Designing a minibinder against a fungal Pop8-like protein

The target is a Pop8-like domain-containing protein from Agaricomycetes, annotated as a subunit of ribonucleases P/MRP; the sequence used here may be one domain of it. Ribonuclease P is best known for trimming precursor transfer RNAs. Structures and binding effects alike come from a structure prediction model's assessment of the interface, not from measurement.

Target sequence: MQHPFRSDYHYILLSVSPPNVDALALRKKLQDALTQSFGLTSSSIFIDILWIADKGEQFVIRVNKEDGAKLLAAIVAWSDPPRFSLVKESPFLPSLLQEGA

The binder is a 94-residue, four-helix minibinder.

Starting binder sequence: ERSPLAKFIIKLEKLLKLLEKQPDDPELEEEKRIIERQLDKAKKYKDSDDDEYMERALSRIYKRNGFSAKPSSDDLYDEVLYLLFLFQLAIQSQ

Backbone model:
């Protein structure tokens, strides 16, 4: 549901192995995964790195809401290091750090 | 001039007022509860011996994370969500 007021974004908490603190490298690899799964037309997908854990084992991204499903599918299909795994996703960024069920 | 924590509290209160004007919606109610809980924590820090520690933690996290994440065209909501996320990270680092 769209808030009348509100965000066109989707926020995603990802884990990465091996850990990496380099935002440009993380963004590049996510884009490589998108290109592998959906081709060069995915080069317009905006990926904004919002936070990287101190040890680089997890990070949070922001994408346009319509692009979230493609990104997650690309990550699942991506078989090379670094390996990305979905931890949590939400249209409401603070939910990523709340205790889950 | 107000401290980072005081500015954050003001922005949270402003966002809550805007959300209270919205139609009843279960998703908005959960968001409001999360915001209210964090506002209460922020006020408790502001009134406590931990105020100076929290001020330094917020300043460090803001500086480290580049407080220039691109806002949308009406950016109060996204801005406050990001500040709230950084505040949560500061609490977890205790």
């Amino acid at each position: 549901m769209q808030h009348p007021f509100r965000s066109d974004y989707h926020y995603i908490l990802l884990s990465v192995s091996p850990p990496n603190v380099d935002a440009l490298a993380l963004r590049k690899k996510l884009q490589d995964a998108l290109t592998q799964s959906f081709g060069l037309t995915s080069s317009s997908i905006f990926i904004d790195i919002l936070w990287i854990a101190d040890k680089g084992e997890q990070f949070v991204i922001r994408v346009n809401k319509e692009d979230g499903a493609k990104l997650l599918a690309a990550i699942v299909a991506w078989s090379d290091p670094p390996r990305f795994s979905l931890v949590k996703e939400s249209p409401f960024l603070p939910s990523l750090l709340q205790e889950g069920a | 001039e107000r401290s980072p924590l005081a500015k954050f509290i003001i922005k949270l209160e402003k966002l809550l007022k805007l959300l209270e004007k919205q139609p009843d919606d279960p998703e908005l109610e959960e968001e409001k509860r999360i915001i209210e809980r964090q506002l209460d924590k922020a006020k408790k820090y502001k009134d406590s011996d931990d105020d100076e520690y929290m001020e330094r933690a917020l300043s460090r996290i803001y500086k480290r994370n580049g407080f220039s994440a691109k806002p949308s065209s009406d950016d109060l909501y996204d801005e406050v969500l990001y500040l709230l996320f950084l505040f949560q990270l500061a609490i977890q680092s205790q």

The site on the target combines three surfaces. Strand residues Leu50, Trp51, Ile52 and Val60 form a greasy patch. Beside it runs the segment from Phe92 to Gln98, which includes Leu93, Pro94 and Leu97. The third surface is the loop from His3 to Ser7, where Phe5 is hydrophobic and Arg6 is positively charged. In the starting model, the binder's helix 4 lies over the first two surfaces, with Phe85 reaching Trp51, Val60, Leu93 and Leu97. Helix 2 places Ile34 and Ile35 against Phe92, and helix 1 leans on Phe5.

The first variant carries L28I + R37F, both in helix 2. It is predicted to leave binding about the same, so the starting design remains the running best. Binder residue 28 touches target His3 as either leucine or isoleucine, which are similar in size and greasiness; that probably explains the small effect. Arg37 only grazes Gln98, and Phe37 has no lasting contact.

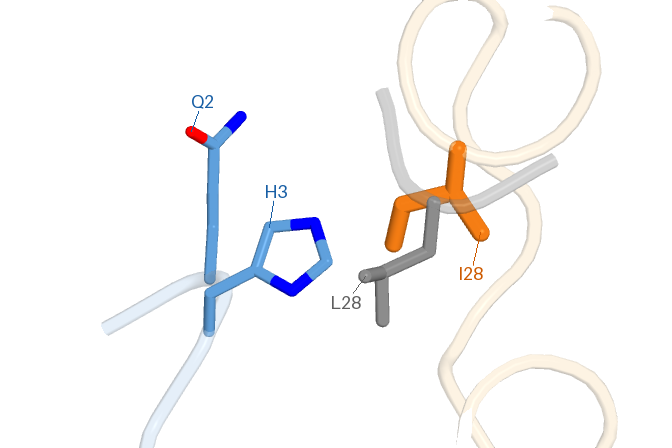
L28I beside target residues Gln2 and His3, with the old side chain in gray, the new one in orange and the target in blue. The close-ups each come from a single predicted structure, whose polar contacts are dashed; the text follows the consensus of the predictions, so the two can differ.

The next variant, E27Q + L84F, changes helix 2 and helix 4 of the starting design. It is predicted to impair binding, and the running best stands. Phe84 keeps the contact with target Pro94 that Leu84 had, so the contacts say little against it. Gln27 comes lightly against Arg6 but lacks glutamate's negative charge, which may matter beside an arginine. The two effects cannot be separated.

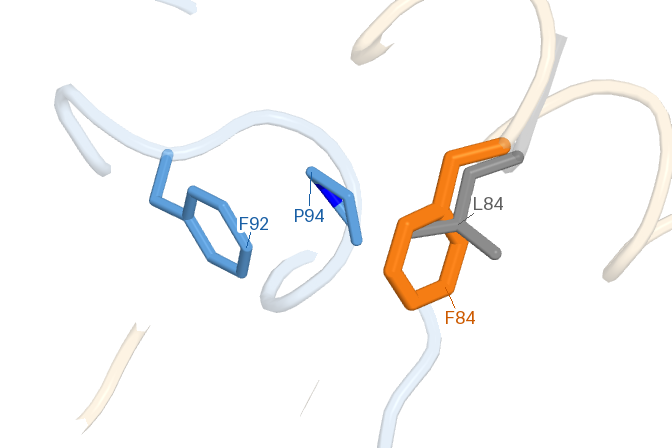
L84F beside target residues Phe92 and Pro94.

Q38N + D74P + L81N is tried next on the same design. The combination is expected to hurt binding and is not carried forward. Neither residue 38 nor residue 74 has a steady target contact before or after. In helix 4, Leu81 rests on Phe92 and Pro94; Asn81 touches Phe92 and Leu93 and hydrogen-bonds to the backbone of Leu93. A likely reason for the loss is that a polar side chain suits this greasy surface less well, though the other substitutions may contribute.

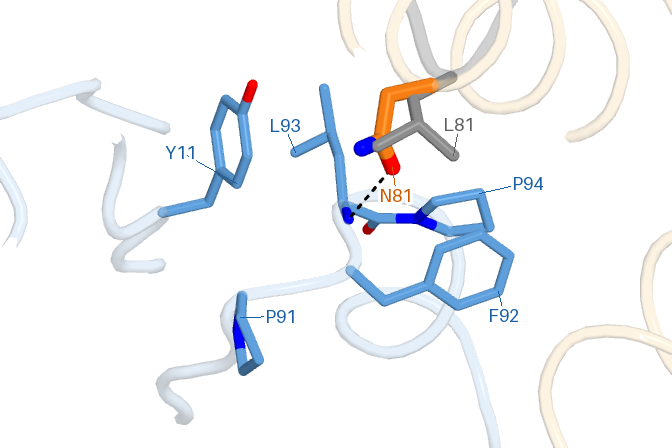
L81N beside target residues Tyr11, Pro91, Phe92, Leu93 and Pro94.

N65W + A69I + Q92L alters the end of helix 3, the loop after it and the far end of helix 4. This variant is predicted to improve binding and becomes the running best. Asn65 touches only Trp51, whereas Trp65 covers Leu50, Trp51 and Ile52. A large aromatic side chain plausibly suits this hydrophobic strand patch better than a small polar one. Ile69 shows no steady contact and Leu92 only brushes Leu97, but the three substitutions arrive together, so the credit is shared.

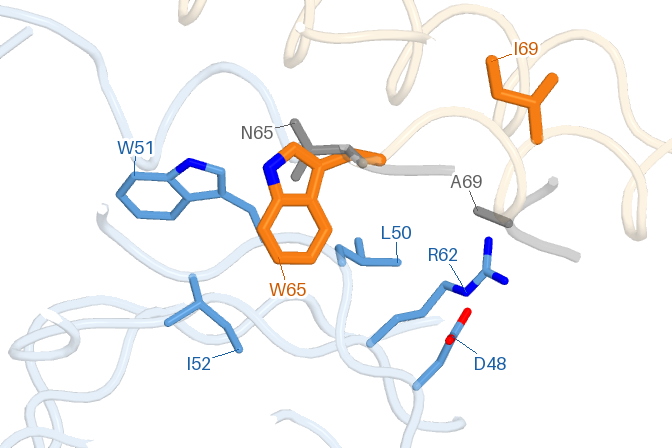
N65W and A69I beside target residues Asp48, Leu50, Trp51, Ile52 and Arg62.

On that new background comes E30R + L89Y + L92F. It is predicted to impair binding severely, and the running best is kept. The model cannot settle on how this variant would sit against the target, so there are no new contacts to interpret. Before the change, Leu89 in helix 4 lies against Trp51 and Leu97, and Leu92 lightly meets Leu97. The larger aromatic rings may crowd this area, but the cause remains uncertain.

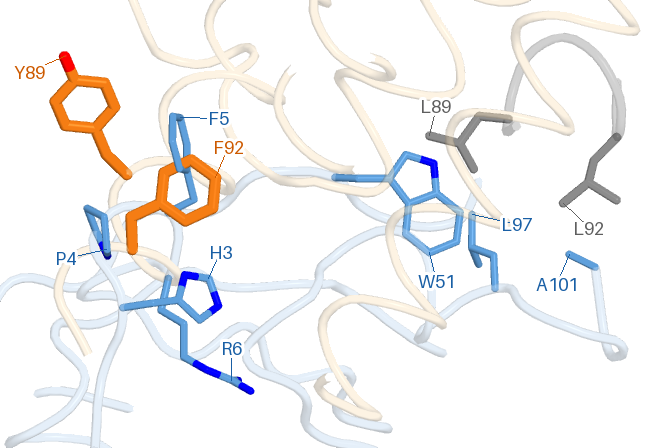
L89Y and L92F, laid onto the earlier design's pose, beside target residues including Trp51 and Leu97.

D25S + W65Y returns to residue 65 and also changes a loop near target His3. It is expected to hurt binding, leaving the running best in place. Tyr65 still covers Leu50 and Trp51, and it replaces the tryptophan's contact with Ile52 by a hydrogen bond to that residue's backbone. The smaller aromatic side chain probably fills the patch less fully. Asp25's slight contact with His3 also disappears, so residue 65 is not tested alone.

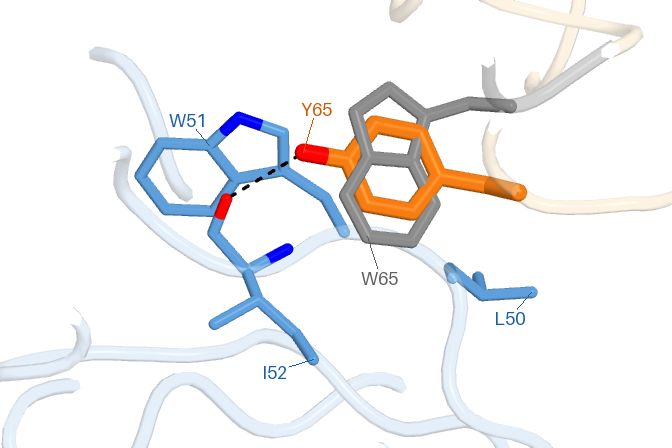
W65Y beside target residues Leu50, Trp51 and Ile52.

Q22L + L81N joins a loop substitution to a second test of asparagine at 81. Binding is predicted to be far worse, and the variant is set aside. Leu22 gives up Gln22's contact with Phe5 for a faint one with Pro4. Asn81 again hydrogen-bonds to the backbone of Leu93 but loses Phe92 and Pro94. Trp65 also loses Trp51. Putting a polar group on a greasy surface again offers a plausible partial reason.

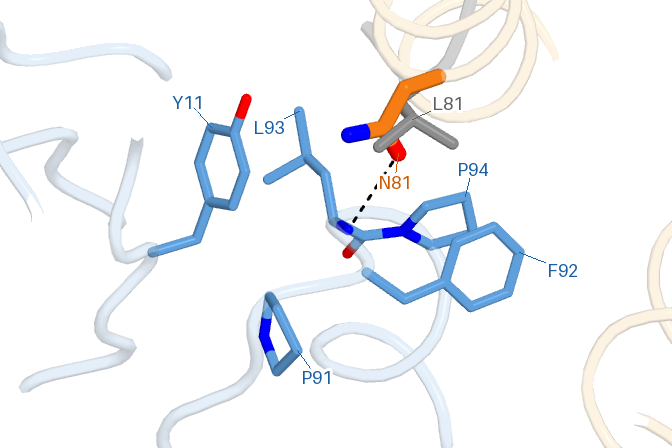
L81N, on the design carrying Trp65, beside target residues Tyr11, Pro91, Phe92, Leu93 and Pro94.

Q88N + L89V changes two neighbors in helix 4. The predicted effect on binding is negligible, and the running best does not change. Asn88 keeps the hydrogen bond to the backbone of Pro94 and adds one to that of Leu97. Val89 holds Trp51 but lets go of Leu97, while Leu92 now rests on Leu97. These exchanges may roughly balance.

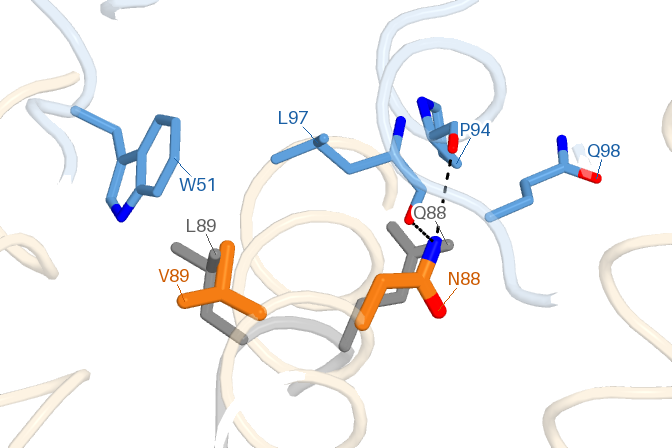
Q88N and L89V beside target residues Trp51, Pro94, Leu97 and Gln98.

F8L + L89A pairs a helix 1 substitution with another at residue 89. It is predicted to improve binding and becomes the new running best. Residue 8 has no steady target contact in either form. Ala89 keeps Trp51 and gives up Leu97, while nearby Leu86 gains Trp51. Perhaps the smaller side chain leaves its neighbors more room, but F8L was not tested separately.

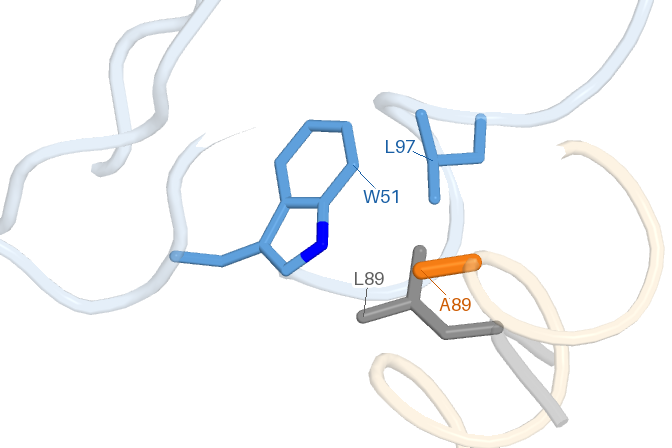
L89A beside target residues Trp51 and Leu97.

R64K + F85P + Q88S is then made in helices 3 and 4. It is predicted to impair binding drastically, and the running best stays. Phe85 had reached Trp51, Val60, Leu93 and Leu97, and Gln88 had hydrogen-bonded to the backbone of Pro94. The variant has no reliable modelled placement on the target. Proline tends to disrupt helices, so F85P is a likely contributor, though not an isolated one.

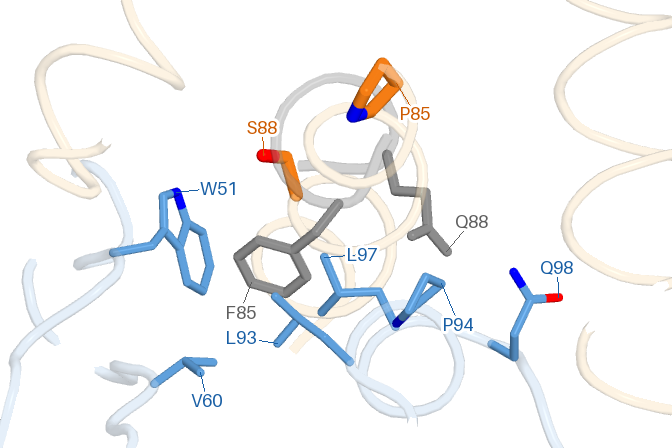
F85P and Q88S, laid onto the earlier design's pose, beside target residues including Trp51, Leu93, Pro94 and Leu97.

L18M + E27Y + A89M touches helices 1, 2 and 4. The combination is expected to hurt binding and is not adopted. Met18 gains Phe5, and Met89 regains Leu97 while keeping Trp51. Against that, Tyr27 only grazes Arg6, where Glu27 had formed a salt bridge, and Leu86 loses Trp51. Losing the charge pairing is a plausible cause.

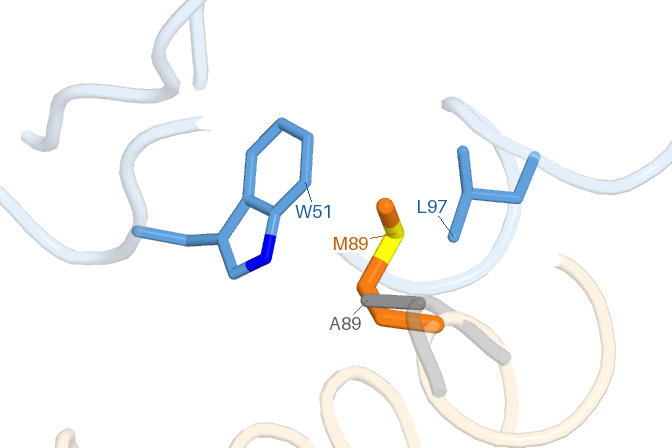
A89M beside target residues Trp51 and Leu97.

E31K + I35A + Q88N changes two helix 2 residues and one in helix 4. Its predicted binding is far worse, so the running best holds. Glu31 pairs with Arg6 and touches Phe92; Lys31 reaches Phe5 and Phe92 but carries the same charge as the arginine, which probably works against it. Ala35 loses Ile35's contact with Phe92. Asn88 keeps its hydrogen bond to the Pro94 backbone, as it did beside Val89.

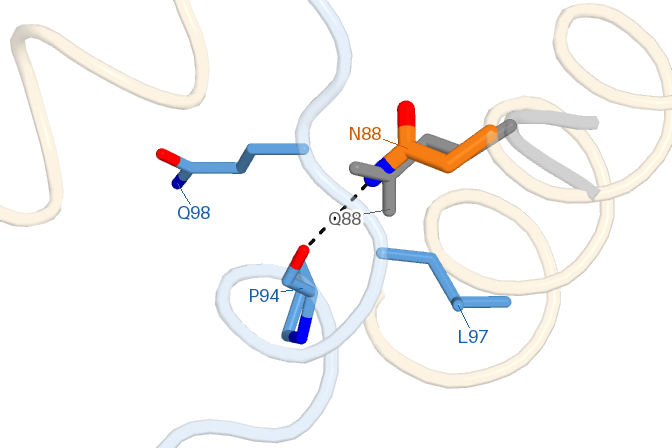
Q88N beside target residues Pro94, Leu97 and Gln98.

L86M + A89L alters two helix 4 residues near Trp51. It is predicted to impair binding and goes no further. Leu89 recovers Leu97, but Met86 has no steady target contact where Leu86 had met Trp51. Tyr82 also loses both its contact with Leu50 and its hydrogen bond to that residue's backbone. The larger side chain at 89 may disturb its surroundings, though L86M could be equally responsible.

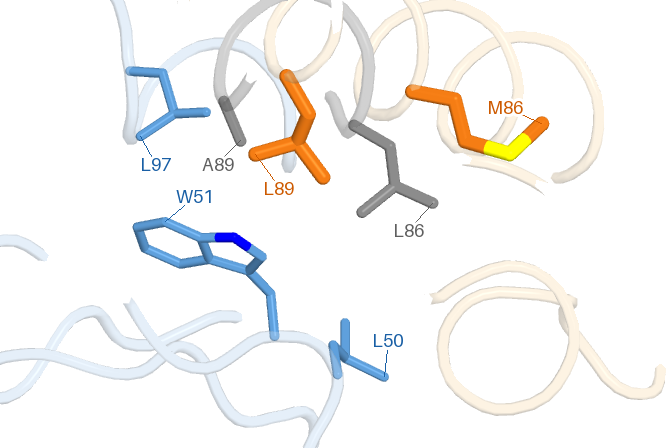
A89L and L86M beside target residues Leu50, Trp51 and Leu97.

Y77F + A89M combines a change near the target's Phe5 loop with methionine at 89. The predicted loss of binding is large, and the running best remains. Phe77 settles against Pro4, whereas Tyr77 only skims Phe5, Arg6 and Phe92. Met89 regains Leu97, and Leu28, Glu31 and Ile35 all gain Phe5, while Leu86 loses Trp51. On balance, these contacts do not explain so large a drop.

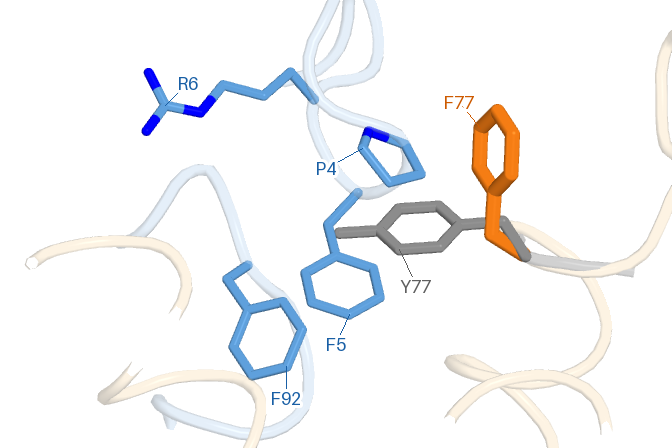
Y77F beside target residues Pro4, Phe5, Arg6 and Phe92.

I34T + L86N puts polar side chains into helices 2 and 4. It is expected to hurt binding badly and is discarded. Thr34 keeps Phe92 but loses Gln98; Asn86 touches Leu50 and Trp51 only weakly. Trp65 also loses Leu50, Trp51 and Ile52. Polar groups facing hydrophobic target residues are a reasonable explanation, without showing which substitution matters more.

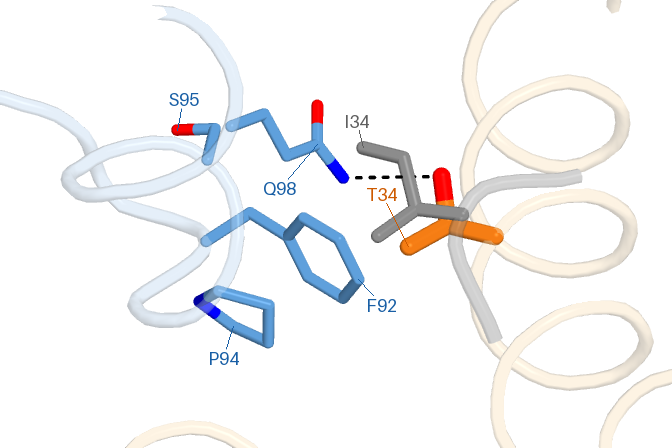
I34T beside target residues Phe92, Pro94, Ser95 and Gln98.

I69E + D78H changes the loop after helix 3 and a residue in helix 4. It is predicted to impair binding strongly, and the running best is retained. His78 gains a hydrogen bond to Ser7, which Asp78 had only skimmed. Glu69 lies near both Asp48 and Arg62, so its charge meets repulsion as well as attraction. Tyr82 loses Leu93 and Leu86 loses Trp51, but the contacts do not establish why.

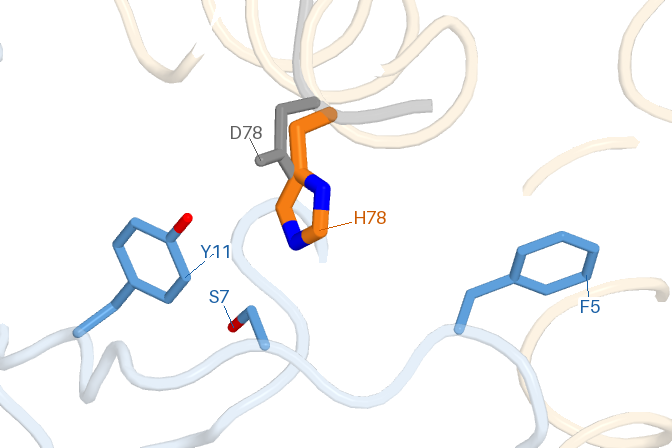
D78H beside target residues Phe5, Ser7 and Tyr11.

The overall best is therefore the design that carries N65W, A69I, Q92L, F8L and L89A relative to the start. It is predicted to bind far better than the starting design.

Final binder sequence: ERSPLAKLIIKLEKLLKLLEKQPDDPELEEEKRIIERQLDKAKKYKDSDDDEYMERALSRIYKRWGFSIKPSSDDLYDEVLYLLFLFQAAILSQ

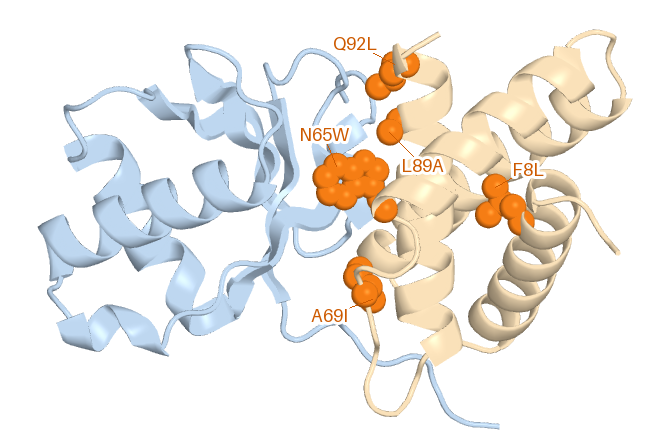
The whole final complex, with the target in pale blue, the binder in pale orange and the side chains that differ from the start as orange spheres.

For this target, the predictions favor a broad hydrophobic surface with a few well-placed polar partners. At binder residue 65, tryptophan over Leu50, Trp51 and Ile52 looks better than asparagine or tyrosine, although each comparison included other changes. Phe85 sits at the center of the greasy contact; proline there is best avoided, and no gentler replacement was tried. Leu81 and Leu86 also appear worth keeping, since every variant that replaced either one was predicted to be worse.

Residue 89 seems to favor a small side chain. Alanine appears in the best design, while the variants that put methionine or leucine back were predicted to be worse despite regaining Leu97. More contact at one position is therefore not always better. Because each of those variants had other substitutions, this remains a tendency.

In helix 2, Ile34 and Ile35 supply hydrophobic contact with Phe92, while Glu27 and Glu31 offer negative charge to Arg6. The predictions favor keeping all four, and a positive charge at 31 looks especially unsuitable. At 88, a side chain able to hydrogen-bond to the Pro94 backbone seems useful: glutamine serves in the best design, and asparagine keeps the bond, but its effect on binding is unresolved. Above all, the predictions advise against placing polar groups on the greasy patches, or trading an established network of contacts for a single new hydrogen bond.